# Mutations in a minibinder against the zinc finger protein 18 SCAN box domain

The target is the SCAN box domain of human zinc finger protein 18.

Target sequence: RQLFRQFRYQVMSGPHETLKQLRKLCFQWLQPEVHTKEQILEILMLEQFLTILPGEIQMWVRKQCPGSGEEAVTLVESLKGDP

Starting binder sequence: SEEEEEEIREAVELLREYARAVIDALVALVRKGKMSRREARETGFRIFENLKDLAAEFFPGAEEALEKVVKRYRKKLKRKLS

The predicted pose of the binder on its target:
Amino acid sequence: RQLFRQFRYQVMSGPHETLKQLRKLCFQWLQPEVHTKEQILEILMLEQFLTILPGEIQMWVRKQCPGSGEEAVTLVESLKGDP
Amino acid sequence: SEEEEEEIREAVELLREYARAVIDALVALVRKGKMSRREARETGFRIFENLKDLAAEFFPGAEEALEKVVKRYRKKLKRKLS
Repeated sequence: RQLFRQFRYQVMSGPHETLKQLRKLCFQWLQPEVHTKEQILEILMLEQFLTILPGEIQMWVRKQCPGSGEEAVTLVESLKGDP
Repeated sequence: SEEEEEEIREAVELLREYARAVIDALVALVRKGKMSRREARETGFRIFENLKDLAAEFFPGAEEALEKVVKRYRKKLKRKLS
């Protein structure tokens, strides 16, 4: 849990720390022997998508464990945010 | 080949799915006051390139089709944020 949150914050902050955190998550999330090439790409695309969200919103969305970009968008659209 | 053509189609559809999700999320964030229009445009353009580059690494034969998708979705984002 802690490593997952640290990865979210560090993807945009620095290449050295990002590489260390990415390697740990790849061994946990990406099991290359189990996943197809398309499935791995989808996981990485979802991660890229989540990085566009502002910090507090990103943390909250990640806690909901969305399985797809569509699920993540639904969560974002459900936020209370009157102008 | 038919297998290669199917892989290209799948890569394009996946990019379309996530490009659409990016636009929808950025528009929602702007409308909710969580992001400026300029920030949303810059973020979207950067992420479209990142998503395309990822897909092209996995499916190099799809790069031309993926570039067309990005071009279309950049225009769509600009329109939605106008």

All structures, and all effects of mutations on binding, are computed rather than measured.

## 1. Mutant E17K/A21I

E17K with A21I, both in helix 1, is predicted to improve binding and becomes the running best. Binder Glu17 sits near the like charge of target Glu42, whereas Lys17 forms salt bridges with Glu42 and Glu70. Binder Ile21 keeps alanine's packing against target Phe49 and Gly69 and adds Val73. Charge pairing and fuller hydrophobic contact may both contribute.

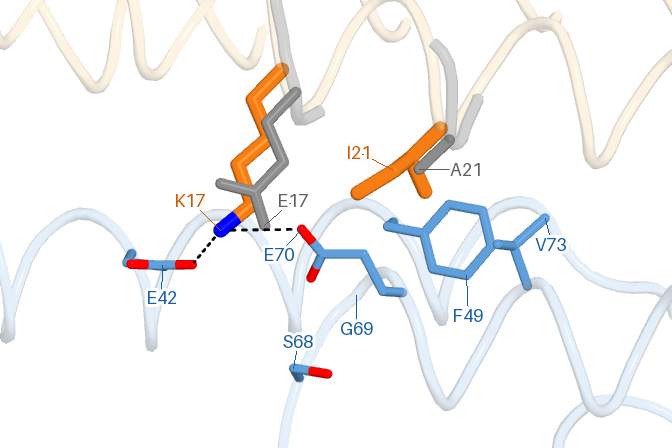
A21I and E17K near target Glu42, Phe49, Glu70 and Val73, with old side chains gray, new ones orange and target residues blue. Only one of the repeated predictions is pictured each time, with dashes for its possible hydrogen bonds; the description keeps to bonds found in a majority of the models.

## 2. Mutant L15I/A55Y

The calculation strongly disfavors L15I with A55Y. In the running best, Leu15 of helix 1 rests against target Met45, and Ala55 of helix 2 grazes target Leu41 and Met45. The mutant cannot be placed reliably, so crowding by tyrosine is only a possible explanation.

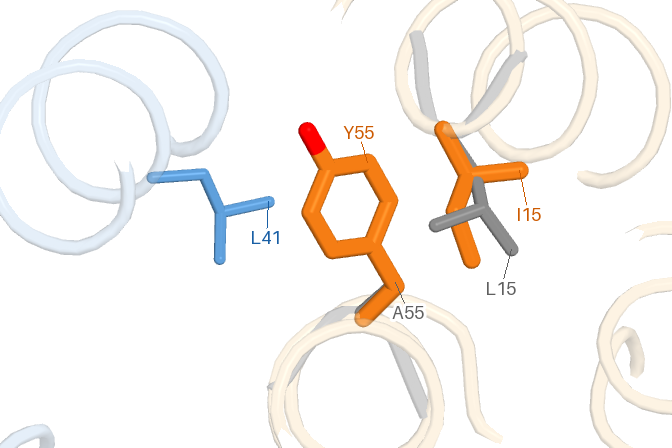
A55Y and L15I near target Leu41, with the old binder overlaid on the new pose.

## 3. Mutant Y18N/D24R/K34F

Together, Y18N, D24R and K34F are predicted to be helpful and are carried forward. In helix 1, Arg24 replaces a like-charge approach to target Glu77 with salt bridges to Glu70 and Glu77. Binder loop residue Phe34 extends contact from target Ile57 to Leu79 and Gly81. These gains may offset losses at binder Asn18, which retains only target Met45 from tyrosine's broad footprint.

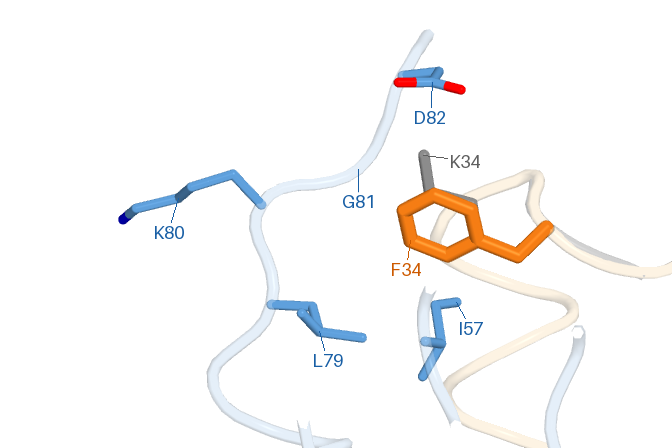
K34F beside target Ile57, Leu79, Lys80 and Gly81.

## 4. Mutant A11G/V22N

A11G and V22N, in helix 1, leave predicted binding about the same and are not adopted. Binder position 11 has no persistent target contact in either form, and Asn22 meets target Ile52 as valine does.

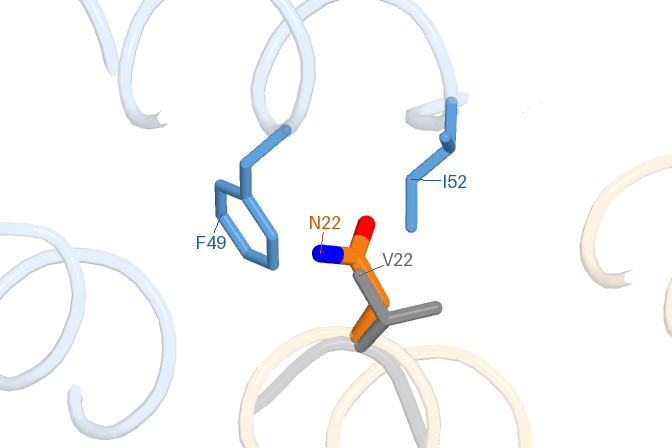
V22N beside target Phe49 and Ile52.

## 5. Mutant I21F/A25I/L54I

Combining I21F, A25I and L54I is predicted to impair binding severely. In helix 1, Phe21 adds contact with target Glu70 and Ile25 with target Val73; in helix 2, Ile54 trades target Met45 for Gln48. These contacts do not explain the loss, although two enlarged side chains could crowd target Phe49. Binder Glu7 also loses its salt bridge to target Lys37.

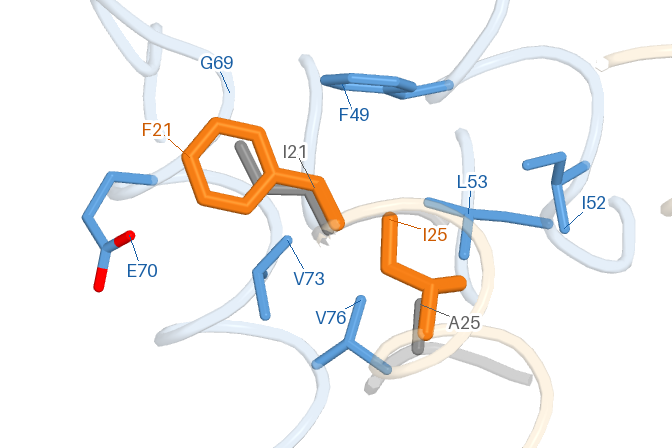
I21F and A25I near target Phe49, Glu70 and Val73.

## 6. Mutant V22N/F59Y

V22N with F59Y is slightly favored by the calculation and becomes the running best. Binder Asn22 still touches target Ile52, while loop residue Tyr59 keeps target Lys37 and Leu41 but loses Glu38. A new hydrogen bond from binder Asn18 to target Glu42 may contribute to the small gain.

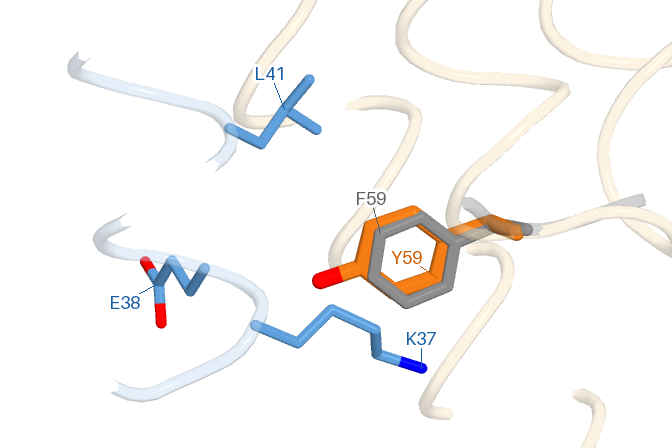
F59Y near target Lys37, Glu38 and Leu41, with the old binder overlaid on the new pose.

## 7. Mutant A28S/I47A

A28S and I47A are predicted to be harmless, and the running best stands. Ser28 in helix 1 loosens contact with target Glu77, and Ala47 in helix 2 scarcely reaches isoleucine's target partners, Gln48 and Ile52. The original packing appears dispensable, or is offset by new hydrogen bonds elsewhere.

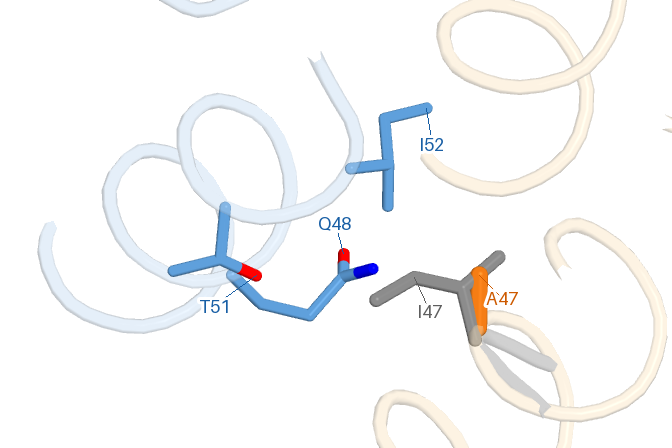
I47A beside target Gln48, Thr51 and Ile52.

## 8. Mutant I21L/A28S

The calculation is indifferent to I21L with A28S, so neither is kept. Binder Leu21 exchanges target Phe49 for Glu70 while retaining Gly69 and Val73, and binder Ser28 again only brushes target Glu77. An aliphatic residue of equal size seems adequate at position 21.

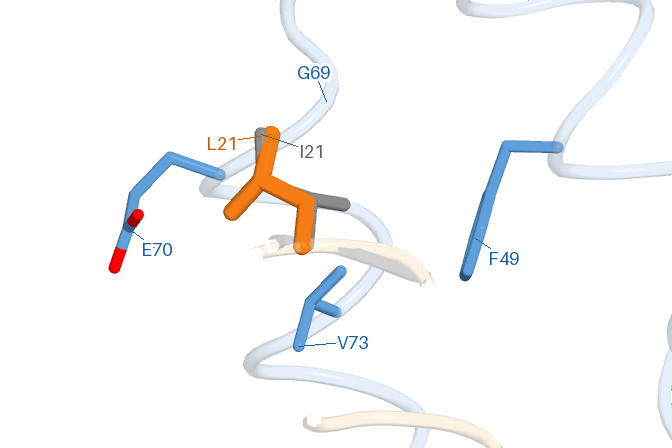
I21L among target Phe49, Gly69, Glu70 and Val73.

## 9. Mutant I47A/A55L

Predicted binding changes little with I47A and A55L, and this helix 2 pair is set aside. Binder Ala47 largely withdraws from target Gln48 and Ile52, while Leu55 turns a marginal contact with target Met45 into packing. The effects may cancel, or both may be small.

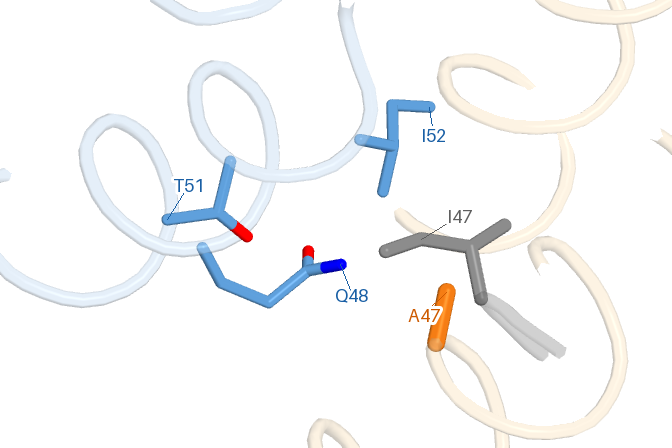
I47A opposite target Gln48, Thr51 and Ile52.

## 10. Mutant D53W/L54T

D53W with L54T, in helix 2, is predicted to be neutral and is not retained. Neither residue at binder position 53 engages the target steadily. Binder Thr54 keeps target Leu44 and replaces packing against Gln48 with a hydrogen bond, which may compensate for its smaller size.

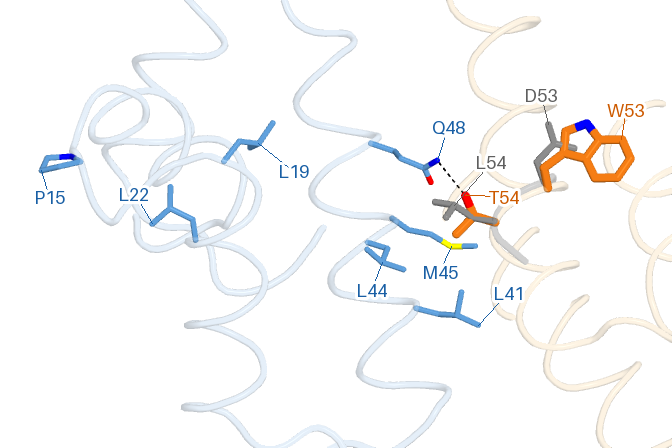
L54T and D53W with target Leu19, Leu44 and Gln48.

## 11. Mutant L14K/A25V

L14K with A25V is predicted to be very harmful. In the running best, these helix 1 positions lie against target Glu38 and Glu42 (position 14) and Phe49 (position 25). No dependable arrangement emerges for the mutant. Lysine might seem suited to the glutamates, but losing leucine's hydrophobic bulk or crowding Phe49 with valine could disrupt the fit.

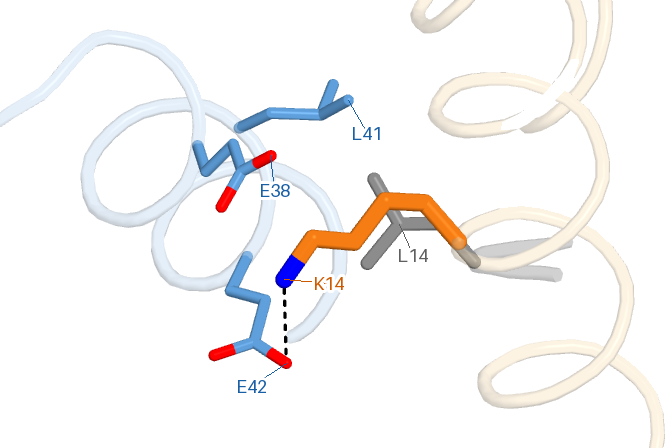
L14K near target Glu38, Leu41 and Glu42.

## 12. Mutant N22V/F34K

The reversions N22V and F34K have little predicted effect, leaving the running best unchanged. Binder Val22 maintains contact with target Ile52. Binder Lys34 keeps target Ile57 but gives up Leu79, Lys80 and Gly81, suggesting that phenylalanine's extra reach matters little.

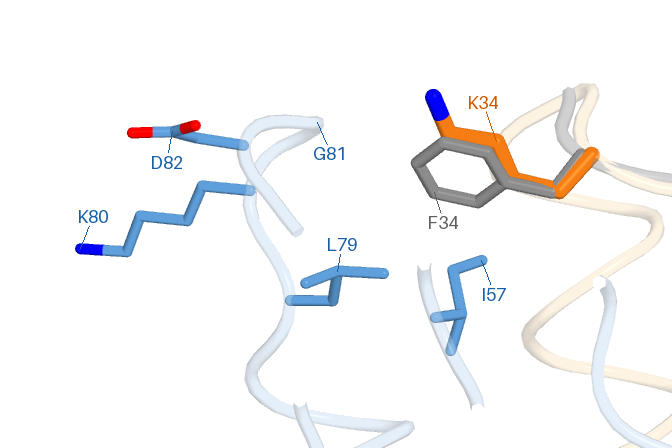
F34K beside target Ile57, Leu79, Lys80 and Gly81.

## 13. Mutant A28S/F34K/I47A

A28S, F34K and I47A together are predicted to be harmless but are not adopted. They reduce packing against target Glu77, the Leu79–Gly81 stretch, and Gln48 and Ile52, respectively. These contacts again look secondary, though a new salt bridge from binder Glu3 to target Arg1 may compensate.

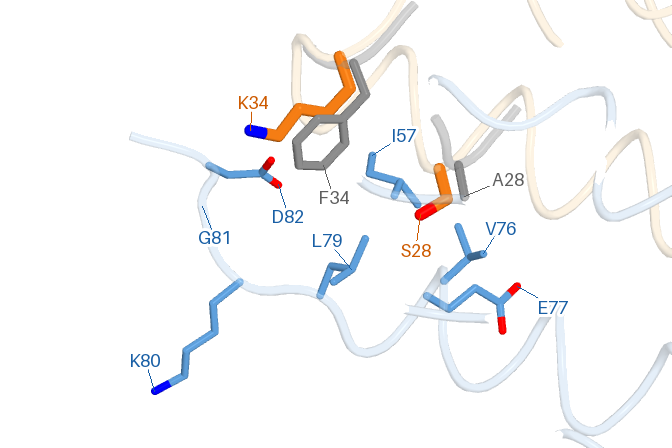
F34K and A28S near target Ile57, Glu77 and Leu79.

## 14. Mutant L51I/A55M

L51I with A55M is neither favored nor disfavored by the calculation, and the running best stands. In helix 2, Ile51 preserves leucine's contacts with target Met45 and Gln48. Binder Met55 settles against target Leu41, which alanine only skims, without evident benefit.

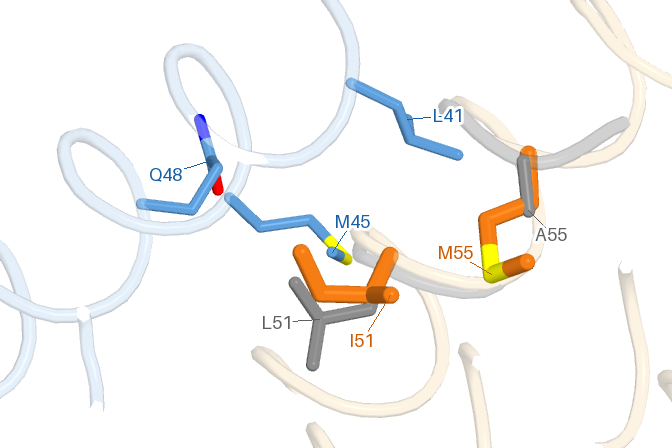
L51I and A55M near target Leu41, Met45 and Gln48.

## 15. Mutant D53W/E57V

D53W and E57V leave predicted binding essentially unchanged and are not kept. Both helix 2 positions previously lack stable target contacts. Binder Trp53 now reaches target Pro15 and Leu19, and Val57 reaches target Leu19, Leu22 and Arg23, so a wider footprint need not be a better one.

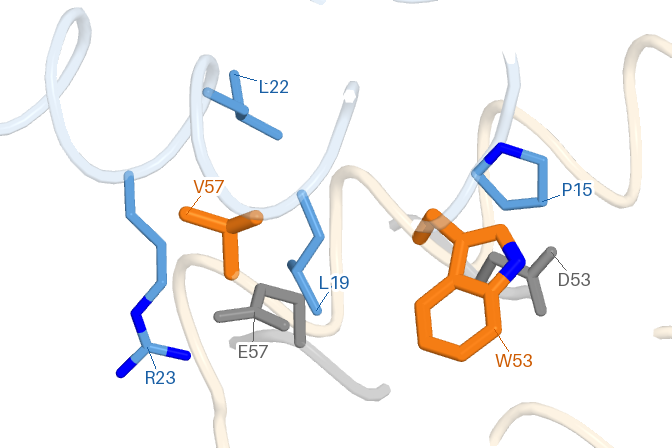
E57V and D53W with target Pro15, Leu19, Leu22 and Arg23.

## 16. Mutant R24Y/E57L

R24Y with E57L is predicted to impair binding. Binder Tyr24 keeps target Val73 and hydrogen-bonds to Glu77, but forfeits arginine's salt bridges to Glu70 and Glu77. Since binder position 57 has no lasting target contact before or after, the lost charge pairing is the likelier cause.

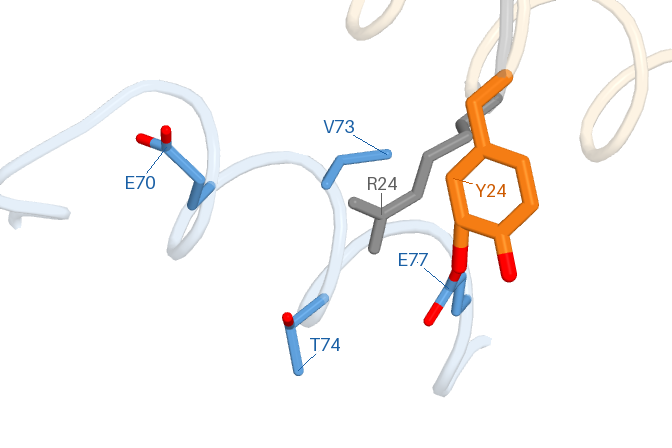
R24Y near target Glu70, Val73 and Glu77.

## 17. Mutant I21A/N22V

The calculation disfavors I21A with N22V. Binder Ala21 retains target Phe49 but loses Gly69 and Val73, while Val22 still meets target Ile52. Because N22V is tolerated in mutant 12, reduced packing at position 21 probably accounts for the decline.

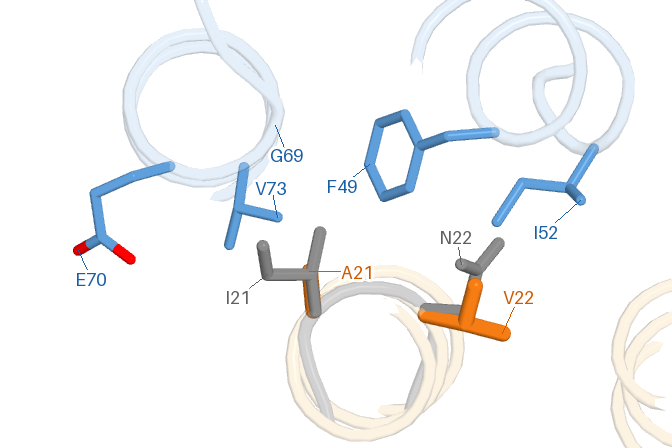
I21A and N22V near target Phe49, Ile52, Gly69 and Val73.

## 18. Mutant N18W/Y59F

N18W with Y59F is predicted to be neutral and is not carried forward. Binder Trp18 preserves the hydrogen bond to target Glu42 and spreads from Met45 onto Leu46, Phe49 and Gly69. Binder Phe59 keeps tyrosine's contacts. Losses at binder Glu7 and Leu14 may offset the added packing.

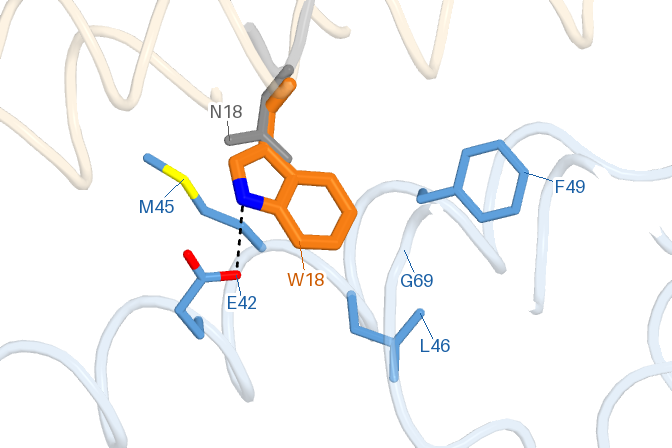
N18W among target Glu42, Met45, Leu46, Phe49 and Gly69.

## 19. Mutant K32L/L54Y

K32L with L54Y is strongly disfavored by the calculation. At the end of helix 1, Leu32 cannot reproduce lysine's hydrogen bonds to the backbone of target Glu77 and Leu79. In helix 2, Tyr54 keeps target Gln48 but leaves Leu44 for Leu19. Either the missing polar anchor or the bulky ring could be responsible.

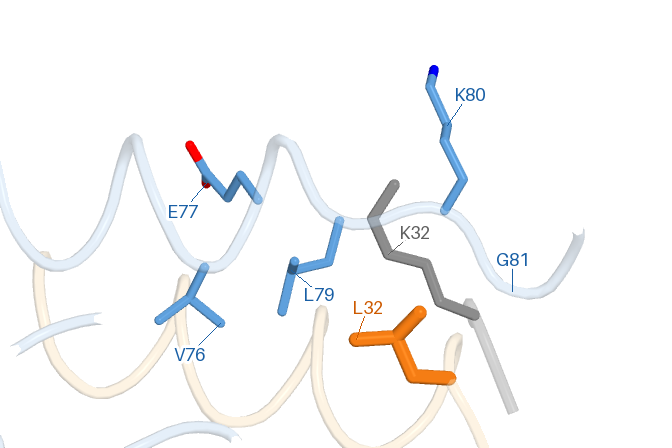
K32L beside target Glu77, Leu79, Lys80 and Gly81.

## Final design and target preferences

Mutant 6 is the overall best, with far better predicted binding than the start and a confidently modelled interface. It carries E17K, Y18N, A21I, V22N, D24R, K34F and F59Y.

Final sequence: SEEEEEEIREAVELLRKNARINIRALVALVRKGFMSRREARETGFRIFENLKDLAAEFYPGAEEALEKVVKRYRKKLKRKLS

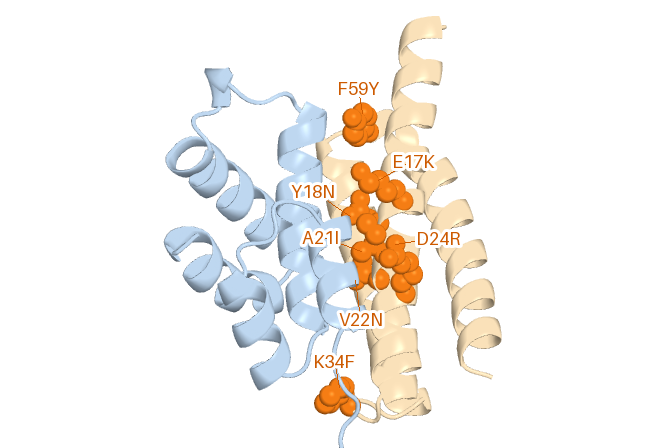
The final complex, with the target pale blue, the binder pale orange and side chains that differ from the start as orange spheres.

The predictions favor positive charges at binder positions 17 and 24, facing target Glu42, Glu70 and Glu77, and isoleucine or leucine at position 21, against target Gly69 and Val73. They also favor keeping binder Lys32 for backbone hydrogen bonding, a small Ala25 against target Phe49, and binder Leu14 and Leu15. Binder Leu51, Leu54 and Phe58 cover the target's hydrophobic Leu41, Leu44 and Met45, while binder positions 18, 22, 28, 34, 47 and 53 tolerate the alternatives tried.

The predictions argue against removing the charge at binder position 24 or 32, placing alanine or phenylalanine at 21, enlarging 25, or introducing tyrosine at 54 or 55. Because every mutant combines mutations, these position-level preferences remain inferences.